# Substitutions in a minibinder against a DUF669 domain-containing protein

The target is a DUF669 domain-containing protein from a marine sediment metagenome.

Target sequence: MAKKAAEPAVDFSEGDSLMVDLNDVEDVTFEALPRAIYPCVIAECEFNYSQASSNPMWTLVLEVSDGEYTGRKLYSHLVFAGKGLPITKRQLARIAPELFEGPFDPEDENVIASMLGKNIRAKVTQRKYEGEWTNNVRDLFPAGEEAGFGV

Starting binder: DDEDEALFKKYGFDENSRRLFRKFKKKFEEEIARVLKSGGSTKAVLPDIFQFILHMIDIVNNV

Co-folded model of the target and the binder:
């Protein structure tokens, strides 16, 4: 019976007596992922308008798919207007070249659904925000190739 | 919910950002429930919730 949890807790499912082995309890951590390139799957793609710039955008939720940090989530956004549009173009050309076959509506449910389940690689850095470390997704690459990640 | 409303007021989330936040928060709650029901580890979920909140604040202010 699986009874391990991420939270420090006494596991009362073990019957009538309280038995706790603290060596089986994993420390709680809120650490950001180390700087690296991570294999990911696109778990979510949500259309929204950015608040600061009012640009149409996708928020991508990426789930790490291999290695020590499997299951962790990362967030990337792709804007469809303004100064960020060339960056969106570059990244989609790598991970979703089929979108270049013709014009599309970024709010179209079929287009959004076509992004789900894609295997990609994410270049991840750390940055400090209001005293806490967080992850930035700096770039997106197709599955299976090393991106020449430096430094 | 009261914590969410305080966050929205503190950082000035507009209606679209609140809707996005609630949608992803619901997905986290469903994942937690699924993991607990299957007896799996929630090890990754707590750090992801924290990073999700920080990411949403960053999107509101900078995107």
């Amino acid at each position: 019976m699986a009874k391990k949890a991420a939270e420090p807790a006494v596991d009362f499912s073990e019957g009538d007596s309280l038995m706790v082995d603290l060596n089986d309890v994993e420390d709680v951590t809120f650490e950001a992922l180390p700087r690296a390139i991570y294999p990911c799957v696109i778990a979510e793609c949500e259309f929204n308008y950015s608040q600061a710039s009012s640009n149409p955008m996708w928020t991508l939720v990426l789930e790490v798919s291999d290695g020590e940090y499997t299951g962790r989530k990362l967030y990337s956004h792709l804007v469809f207007a303004g100064k960020g549009l060339p960056i969106t173009k570059r990244q989609l050309a790598r991970i979703a070249p089929e979108l270049f076959e013709g014009p599309f509506d970024p709010e179209d449910e079929n287009v959004i659904a076509s992004m789900l389940g894609k295997n990609i690689r994410a270049k991840v850095t750390q940055r400090k925000y209001e005293g806490e470390w967080t992850n930035n997704v700096r770039d997106l690459f197709p599955a299976g190739e090393e991106a020449g990640f430096g430094v | 919910d009261d914590e969410d409303e305080a966050l929205f007021k503190k950082y000035g989330f507009d209606e679209n950002s609140r809707r996005l936040f609630r949608k992803f928060k619901k997905k986290f709650e469903e994942e937690i429930a699924r993991v607990l029901k299957s007896g799996g580890s929630t090890k990754a979920v707590l750090p992801d919730i924290f990073q999700f909140i920080l990411h949403m604040i960053d999107i509101v202010n900078n995107v």

All structures here, and all verdicts on whether a change raises, lowers or preserves binding, are computed rather than measured.

## Candidate 1: asparagine 16 to leucine

The binder's Asn16, in helix 2, only grazes the target's Asn48 and Tyr49. With leucine here, predicted affinity is much worse, and the binder cannot be placed reliably. A bulkier, nonpolar side chain may fit this polar edge badly, though such faint contacts hardly explain so large a loss. The starting design stays.

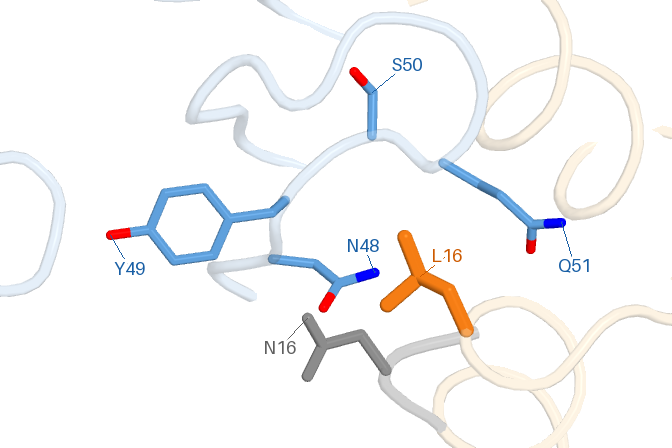
Asparagine 16 to leucine, laid onto the earlier pose near target Asn48 and Tyr49, with the old side chain gray, the new one orange and target residues blue. The close-ups each come from a single predicted structure, whose polar contacts are dashed; a bond that most other predictions lack is treated as absent in the text.

## Candidate 2: glycine 39 to isoleucine, aspartate 58 to glutamate, valine 60 to tyrosine

The binder's Gly39 sits in a loop without steady target contact. In helix 3, Asp58 forms a salt bridge with target Arg127, and Val60 rests against target Gln51.

Predicted binding worsens sharply, and no dependable pose emerges. Isoleucine could strain the loop, or tyrosine could crowd the interface, but the effects cannot be separated. None is kept.

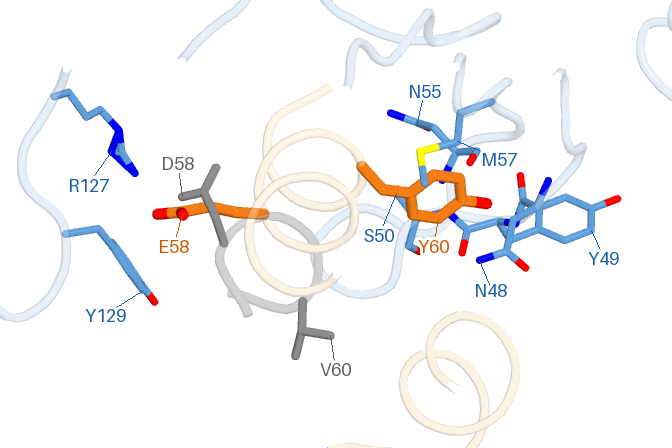
Valine 60 to tyrosine and aspartate 58 to glutamate, laid onto the earlier pose near target Ser50, Met57, Arg127 and Tyr129.

## Candidate 3: leucine 20 to lysine

Leu20, in binder helix 2, lies against the target's Glu46 and Asn48. The substitution is predicted to leave affinity about the same.

Lysine only brushes Asn48, and the pose shifts. The binder's Phe24 loses target Thr59 and Val61, while its Lys10 gains a salt bridge to target Glu130. Such gains and losses may cancel. Leucine stays.

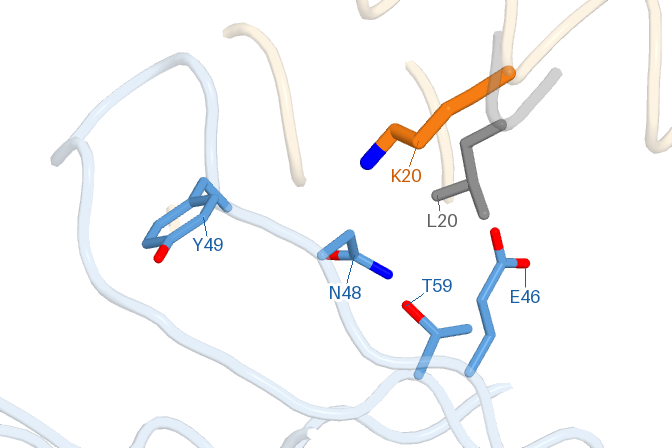
Leucine 20 to lysine, with target Glu46, Asn48, Tyr49 and Thr59.

## Candidate 4: phenylalanine 52 to tyrosine

Phe52, in binder helix 3, sits against target Tyr75. Swapping in tyrosine is expected to make a weaker binder.

The ring still meets Tyr75, so the contacts do not explain the loss. Possibly the added hydroxyl gives up water without finding a hydrogen-bond partner. Phenylalanine stays.

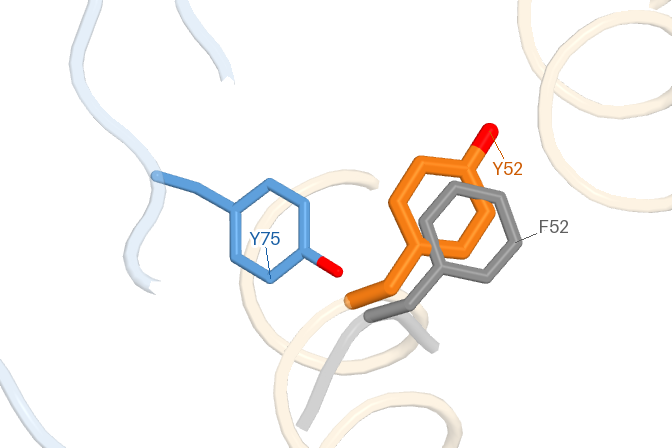
Phenylalanine 52 to tyrosine, beside target Tyr75.

## Candidate 5: asparagine 62 to phenylalanine

Asn62, at the end of binder helix 3, makes only glancing contact with target Ala52. Predicted affinity improves greatly, and this becomes the best design so far.

Phenylalanine also just skims Ala52, but the pose shifts. The binder's His55 now touches and hydrogen-bonds to target Thr59, while its Phe24 loses Thr59 and its Ile57 loses target Tyr129. The benefit may come from reseating the helix, since the new ring's own contacts do not account for it.

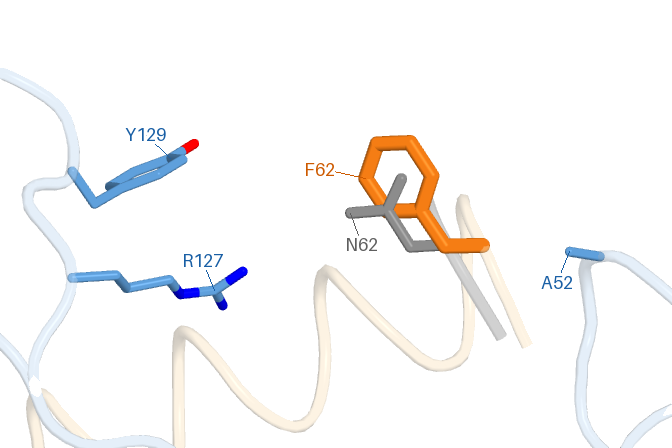
Asparagine 62 to phenylalanine, with target Ala52, Arg127 and Tyr129.

## Candidate 6: phenylalanine 50 to histidine

Phe50, in binder helix 3, leans on the target's Glu132 and Thr134. Predicted binding holds with histidine.

The smaller ring keeps Glu132 and loses Thr134, and a shift in pose returns the binder's Ile57 to target Tyr129. This polar patch apparently does not require a large hydrophobic ring. The best design so far is unchanged.

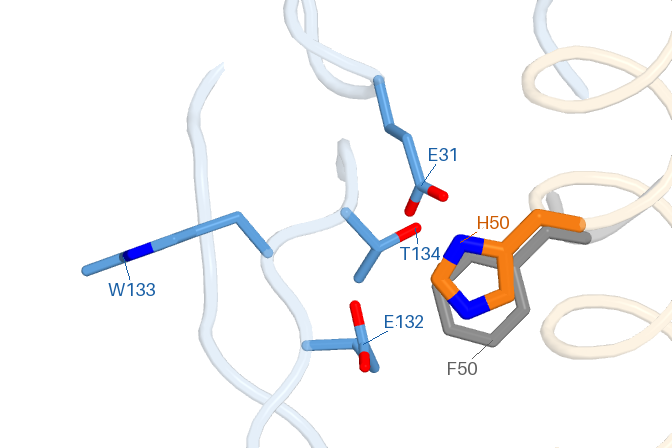
Phenylalanine 50 to histidine, with target Glu132, Trp133 and Thr134.

## Candidate 7: valine 35 to alanine

Val35, in binder helix 2, has no lasting contact with the target. The substitution spares predicted affinity. Alanine makes no steady contact either and suits a helix, which probably explains the tolerance. It is not carried forward.

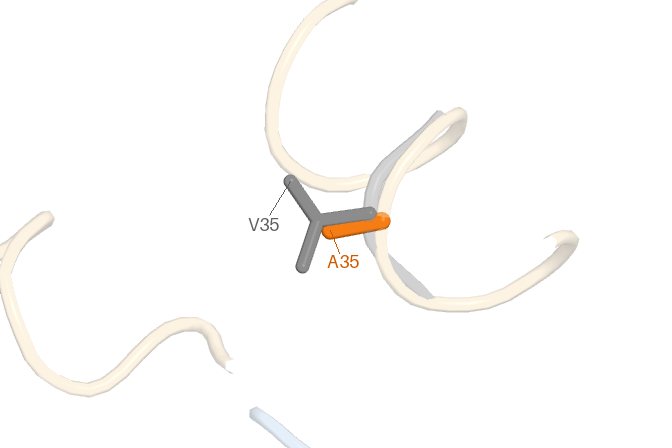
Valine 35 to alanine, with no target residue close enough to draw.

## Candidate 8: histidine 55 to phenylalanine

His55, in binder helix 3, hydrogen-bonds to target Thr59 and lies against both Thr59 and Tyr75. Swapping in phenylalanine gives a stronger predicted binder, now the best design so far.

The side-chain hydrogen bond goes, but the ring covers target Thr59, Tyr75 and Ser76. The pose also shifts, bringing the binder's Phe24 onto target Glu44 and Thr59 and its Asn16 into a backbone hydrogen bond with target Asn48. Covering this strand surface with a nonpolar ring seems worth more than the polar bond.

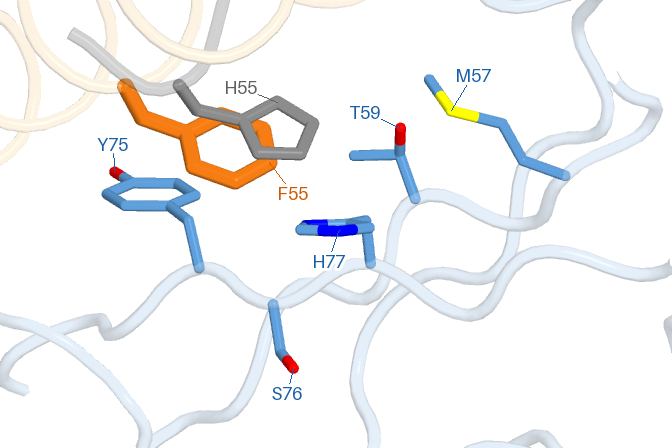
Histidine 55 to phenylalanine, with target Thr59, Tyr75, Ser76 and His77.

## Candidate 9: phenylalanine 13 to isoleucine, lysine 27 to arginine, isoleucine 59 to valine

The binder's loop residue Phe13 grazes target Gln51. Lys27, in helix 2, forms a salt bridge with target Glu44, and Ile59, in helix 3, lightly contacts target Met57, Thr59 and His77.

Predicted affinity falls steeply, so all three are dropped. Arg27 pairs with both Glu44 and Glu46, Val59 settles on Met57, and Ile13 still grazes Gln51. However, the binder's Asn16 and Ser17 lose their hydrogen bonds to target Asn48 and Gln51. Shrinking two hydrophobic residues may disturb the binder's own packing, though neither is tested alone.

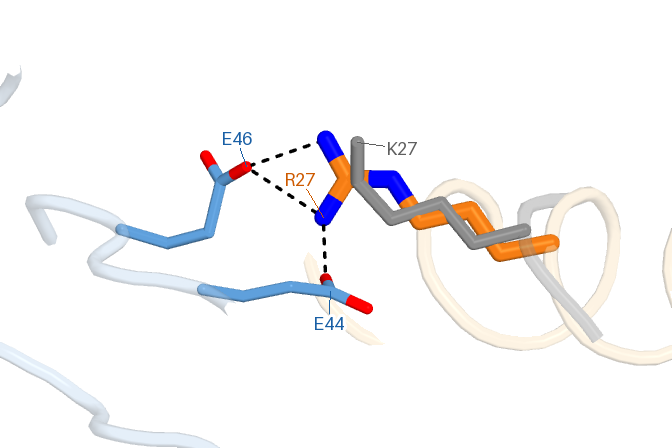
Lysine 27 to arginine, with target Glu44 and Glu46.

## Candidate 10: phenylalanine 50 to leucine, phenylalanine 55 to isoleucine, valine 60 to alanine

All three sit in binder helix 3. Phe50 touches target Glu132, Phe55 covers target Thr59, Tyr75 and Ser76, and Val60 meets target Gln51. Modelled binding worsens greatly, and none is kept.

Leu50 adds target Tyr129 and Thr134, and Ala60 retains Gln51. Ile55 keeps Tyr75 and reaches His77 but gives up Thr59 and Ser76. Losing the flat ring is a plausible cause, although this candidate cannot isolate it.

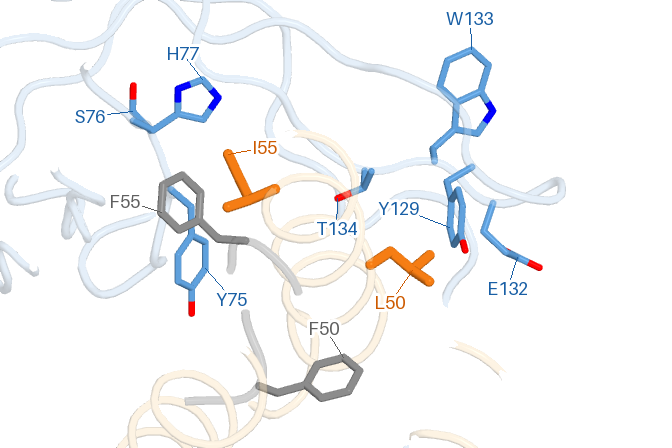
Phenylalanine 55 to isoleucine and phenylalanine 50 to leucine, with target Tyr75, His77, Tyr129, Glu132 and Thr134.

## Candidate 11: phenylalanine 55 to valine

This time the binder's Phe55, which spans target Thr59, Tyr75 and Ser76, changes alone. The substitution severely compromises predicted affinity.

Valine reaches only Tyr75, and the binder's Asn16 and Asp48 lose backbone hydrogen bonds to target Asn48 and Tyr75. Hydrophobicity alone seems insufficient: a short, branched side chain cannot cover what the ring does, and it favors a helix less. Phe55 stays.

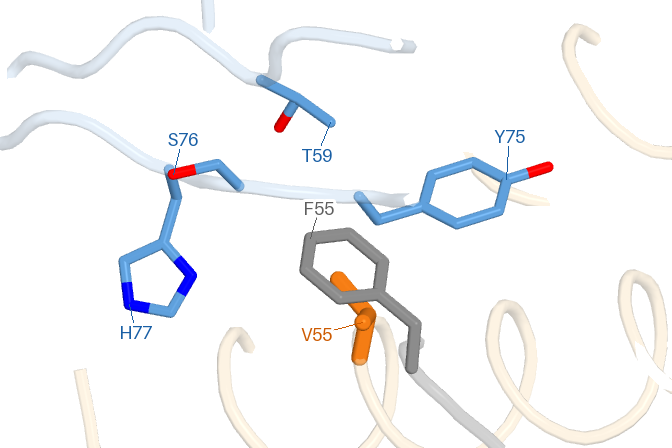
Phenylalanine 55 to valine, with target Thr59, Tyr75, Ser76 and His77.

## Candidate 12: proline 47 to alanine, phenylalanine 50 to histidine, aspartate 58 to tryptophan

In binder helix 3, Pro47 skims target Glu31 and Arg72, Phe50 touches target Glu132, and Asp58 pairs with target Arg127. Swapping in all three is expected to strengthen binding, making this the best design so far.

Ala47 and His50 both meet target Phe30, and the binder's Phe28 gains target Tyr75. Trp58 trades the salt bridge for broad contact with target His77, Arg127 and Tyr129, side chains that suit an aromatic partner. Removing proline may also steady the helix. Histidine 50 alone was neutral earlier, which hints at the other two, but neither can be credited individually.

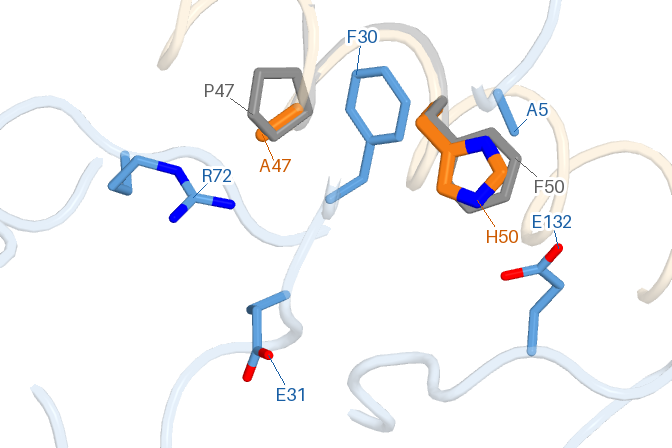
Phenylalanine 50 to histidine and proline 47 to alanine, with target Phe30, Glu31, Arg72 and Glu132.

## Candidate 13: asparagine 16 to alanine

The side chain of the binder's Asn16, in helix 2, sits at the fringe of target Asn48 and Tyr49. Predicted affinity is maintained.

Alanine makes no steady contact, and the binder's Leu20 loses Asn48. Asparagine thus seems dispensable, and leucine's earlier penalty may reflect its bulk, although that was in a different background. Asn16 stays.

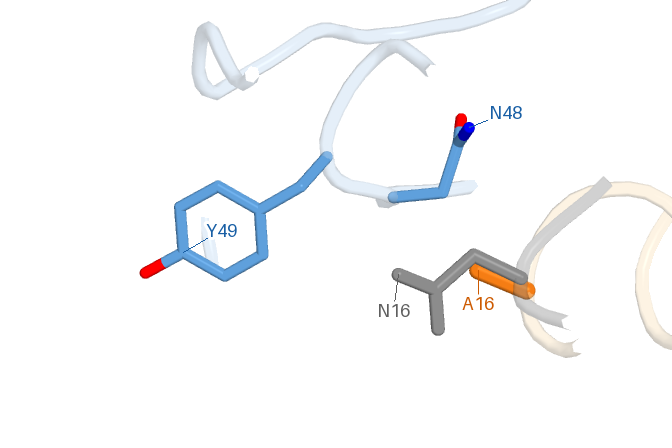
Asparagine 16 to alanine, near target Asn48 and Tyr49.

## Candidate 14: lysine 27 to arginine

Lys27, in binder helix 2, lies against target Glu44 and forms a salt bridge with it. Computed binding holds with arginine.

Arginine keeps that bridge and adds one to target Glu46, so either positive side chain appears adequate. This also suggests that the loss in candidate 9 involves its other substitutions. Lysine stays.

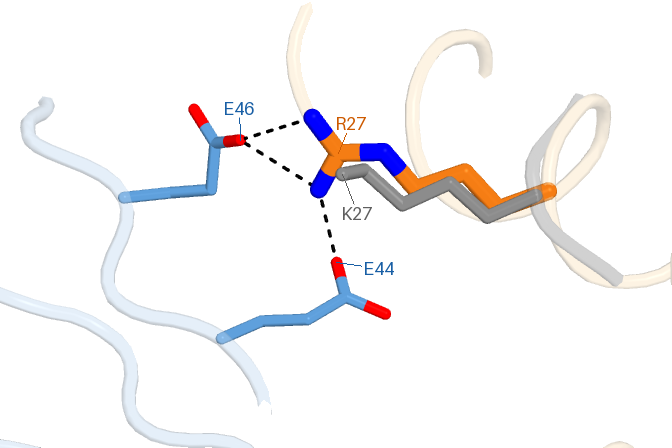
Lysine 27 to arginine on its own, with target Glu44 and Glu46.

## Candidate 15: aspartate 48 to lysine

Asp48, in binder helix 3, forms salt bridges with target Arg72 and Lys73. It also hydrogen-bonds to the backbone of Lys73 and, through its own backbone, to target Tyr75.

The substitution badly compromises predicted affinity, leaving no trustworthy pose. Reversing the charge probably turns attraction to this basic patch into repulsion. Aspartate stays.

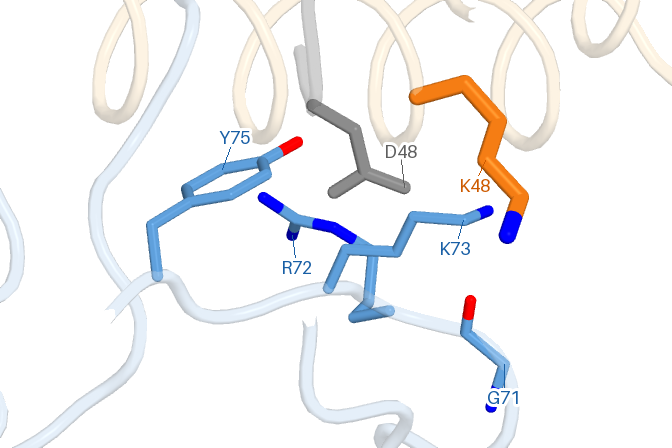
Aspartate 48 to lysine, laid onto the earlier pose near target Arg72, Lys73 and Tyr75.

## Candidate 16: leucine 46 to lysine

Leu46, in binder helix 3, rests on target Phe30. Swapping in lysine should leave an about equally good binder, according to the prediction.

Lysine has no steady target contact, suggesting that leucine's contact with this loop contributes little. The substitution is not kept.

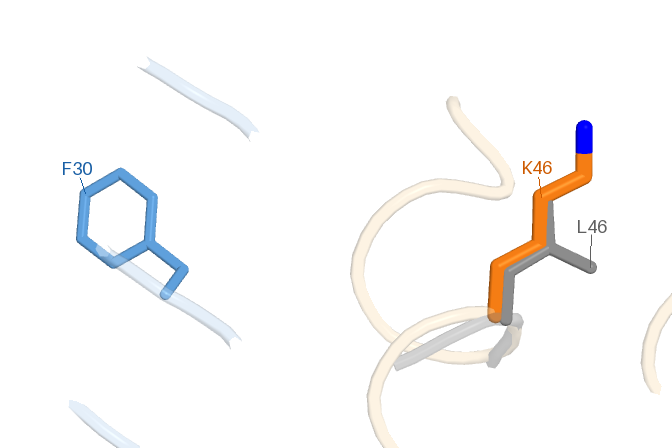
Leucine 46 to lysine, near target Phe30.

## Candidate 17: alanine 47 to aspartate

Ala47, in binder helix 3, also touches target Phe30. Predicted affinity is essentially unchanged.

Aspartate keeps Phe30 and hydrogen-bonds to the backbone of target Glu31, but sits near that residue's negative charge. The bond and the repulsion may offset each other. Alanine stays.

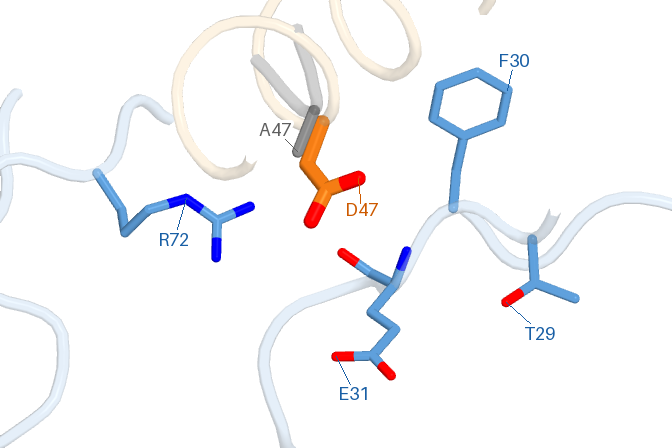
Alanine 47 to aspartate, with target Phe30, Glu31 and Arg72.

## Candidate 18: phenylalanine 21 to tyrosine

Phe21, in binder helix 2, makes no consistent target contact. Modelled binding holds with tyrosine, which makes none either. Unlike at position 52, the hydroxyl is probably tolerated because it lies outside the interface. Phenylalanine stays.

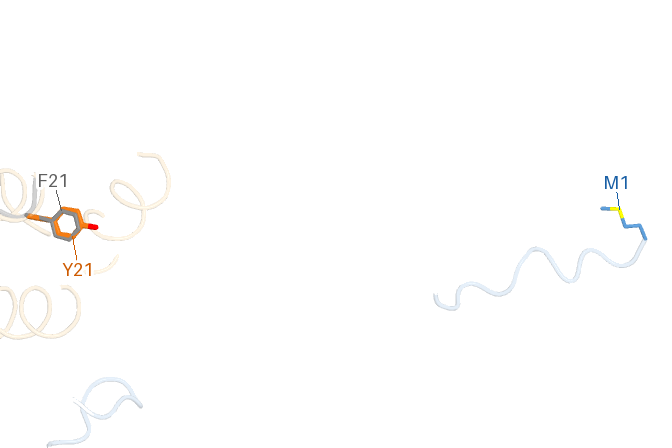
Phenylalanine 21 to tyrosine, with target Met1.

## Candidate 19: phenylalanine 24 to glutamate, isoleucine 49 to tyrosine, tryptophan 58 to tyrosine

Phe24, in binder helix 2, covers target Glu44, Glu46, Thr59 and Val61. In helix 3, Ile49 has no steady target contact, while Trp58 lies against target His77, Arg127 and Tyr129. Together, the substitutions spare predicted affinity.

Glu24 loses the ring's contacts and sits near the like-charged Glu44. Tyr58 only brushes His77 and Arg127, and Tyr49 stays off the target. Meanwhile, the binder's Arg19 gains a salt bridge to target Glu46, and its Asn16 hydrogen-bonds to target Asn48. These may compensate, but the contacts do not fully explain the tolerance. None is kept.

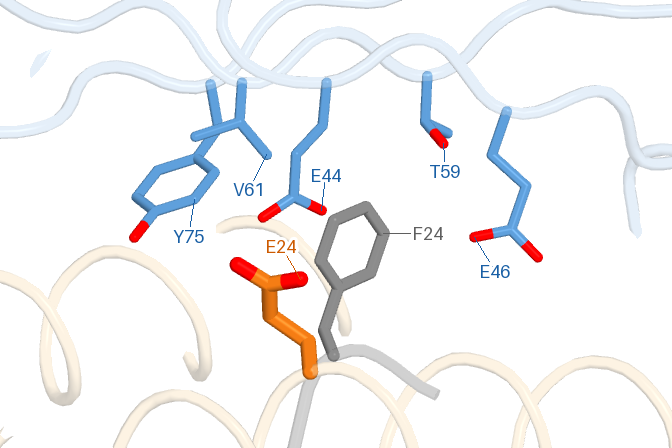
Phenylalanine 24 to glutamate, with target Glu44, Glu46, Thr59 and Val61.

## The best design and what the target wants

Candidate 12 is the best overall, with a confidently modelled interface and far better predicted binding than the start. It carries proline 47 to alanine, phenylalanine 50 to histidine, histidine 55 to phenylalanine, aspartate 58 to tryptophan and asparagine 62 to phenylalanine.

Final binder: DDEDEALFKKYGFDENSRRLFRKFKKKFEEEIARVLKSGGSTKAVLADIHQFILFMIWIVNFV

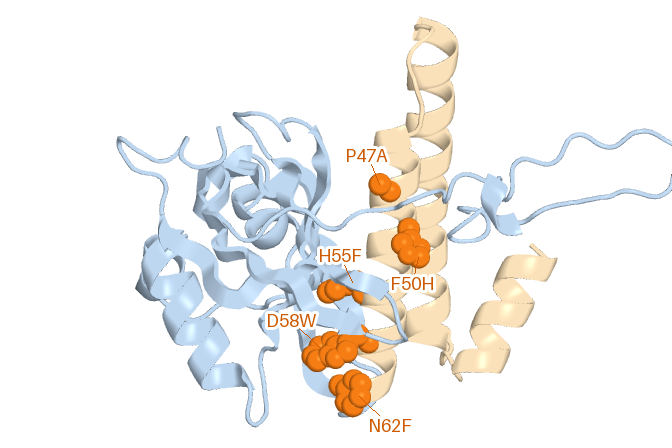
The final complex, with the target pale blue, the binder pale orange and the side chains that differ from the start as orange spheres.

The predictions favor a binder anchored by helix 3. They call for an acidic residue at 48 facing target Arg72 and Lys73, phenylalanine at 52 against target Tyr75, and phenylalanine at 55 across target Thr59, Tyr75 and Ser76. Phenylalanine at 62, which ends up against target Tyr129, is strongly favored over asparagine. Tryptophan at 58 fits target His77, Arg127 and Tyr129, though its individual value is untested.

On binder helix 2, lysine or arginine at 27 suits target Glu44. Phe24 covers a broad patch but can be replaced in at least one combination. Binder positions 20, 21, 35, 46, 47 and 50 each tolerate the substitution tried there alone.

The predictions argue against a positive charge at binder position 48, a short branched side chain at 55, tyrosine at 52 and leucine at 16.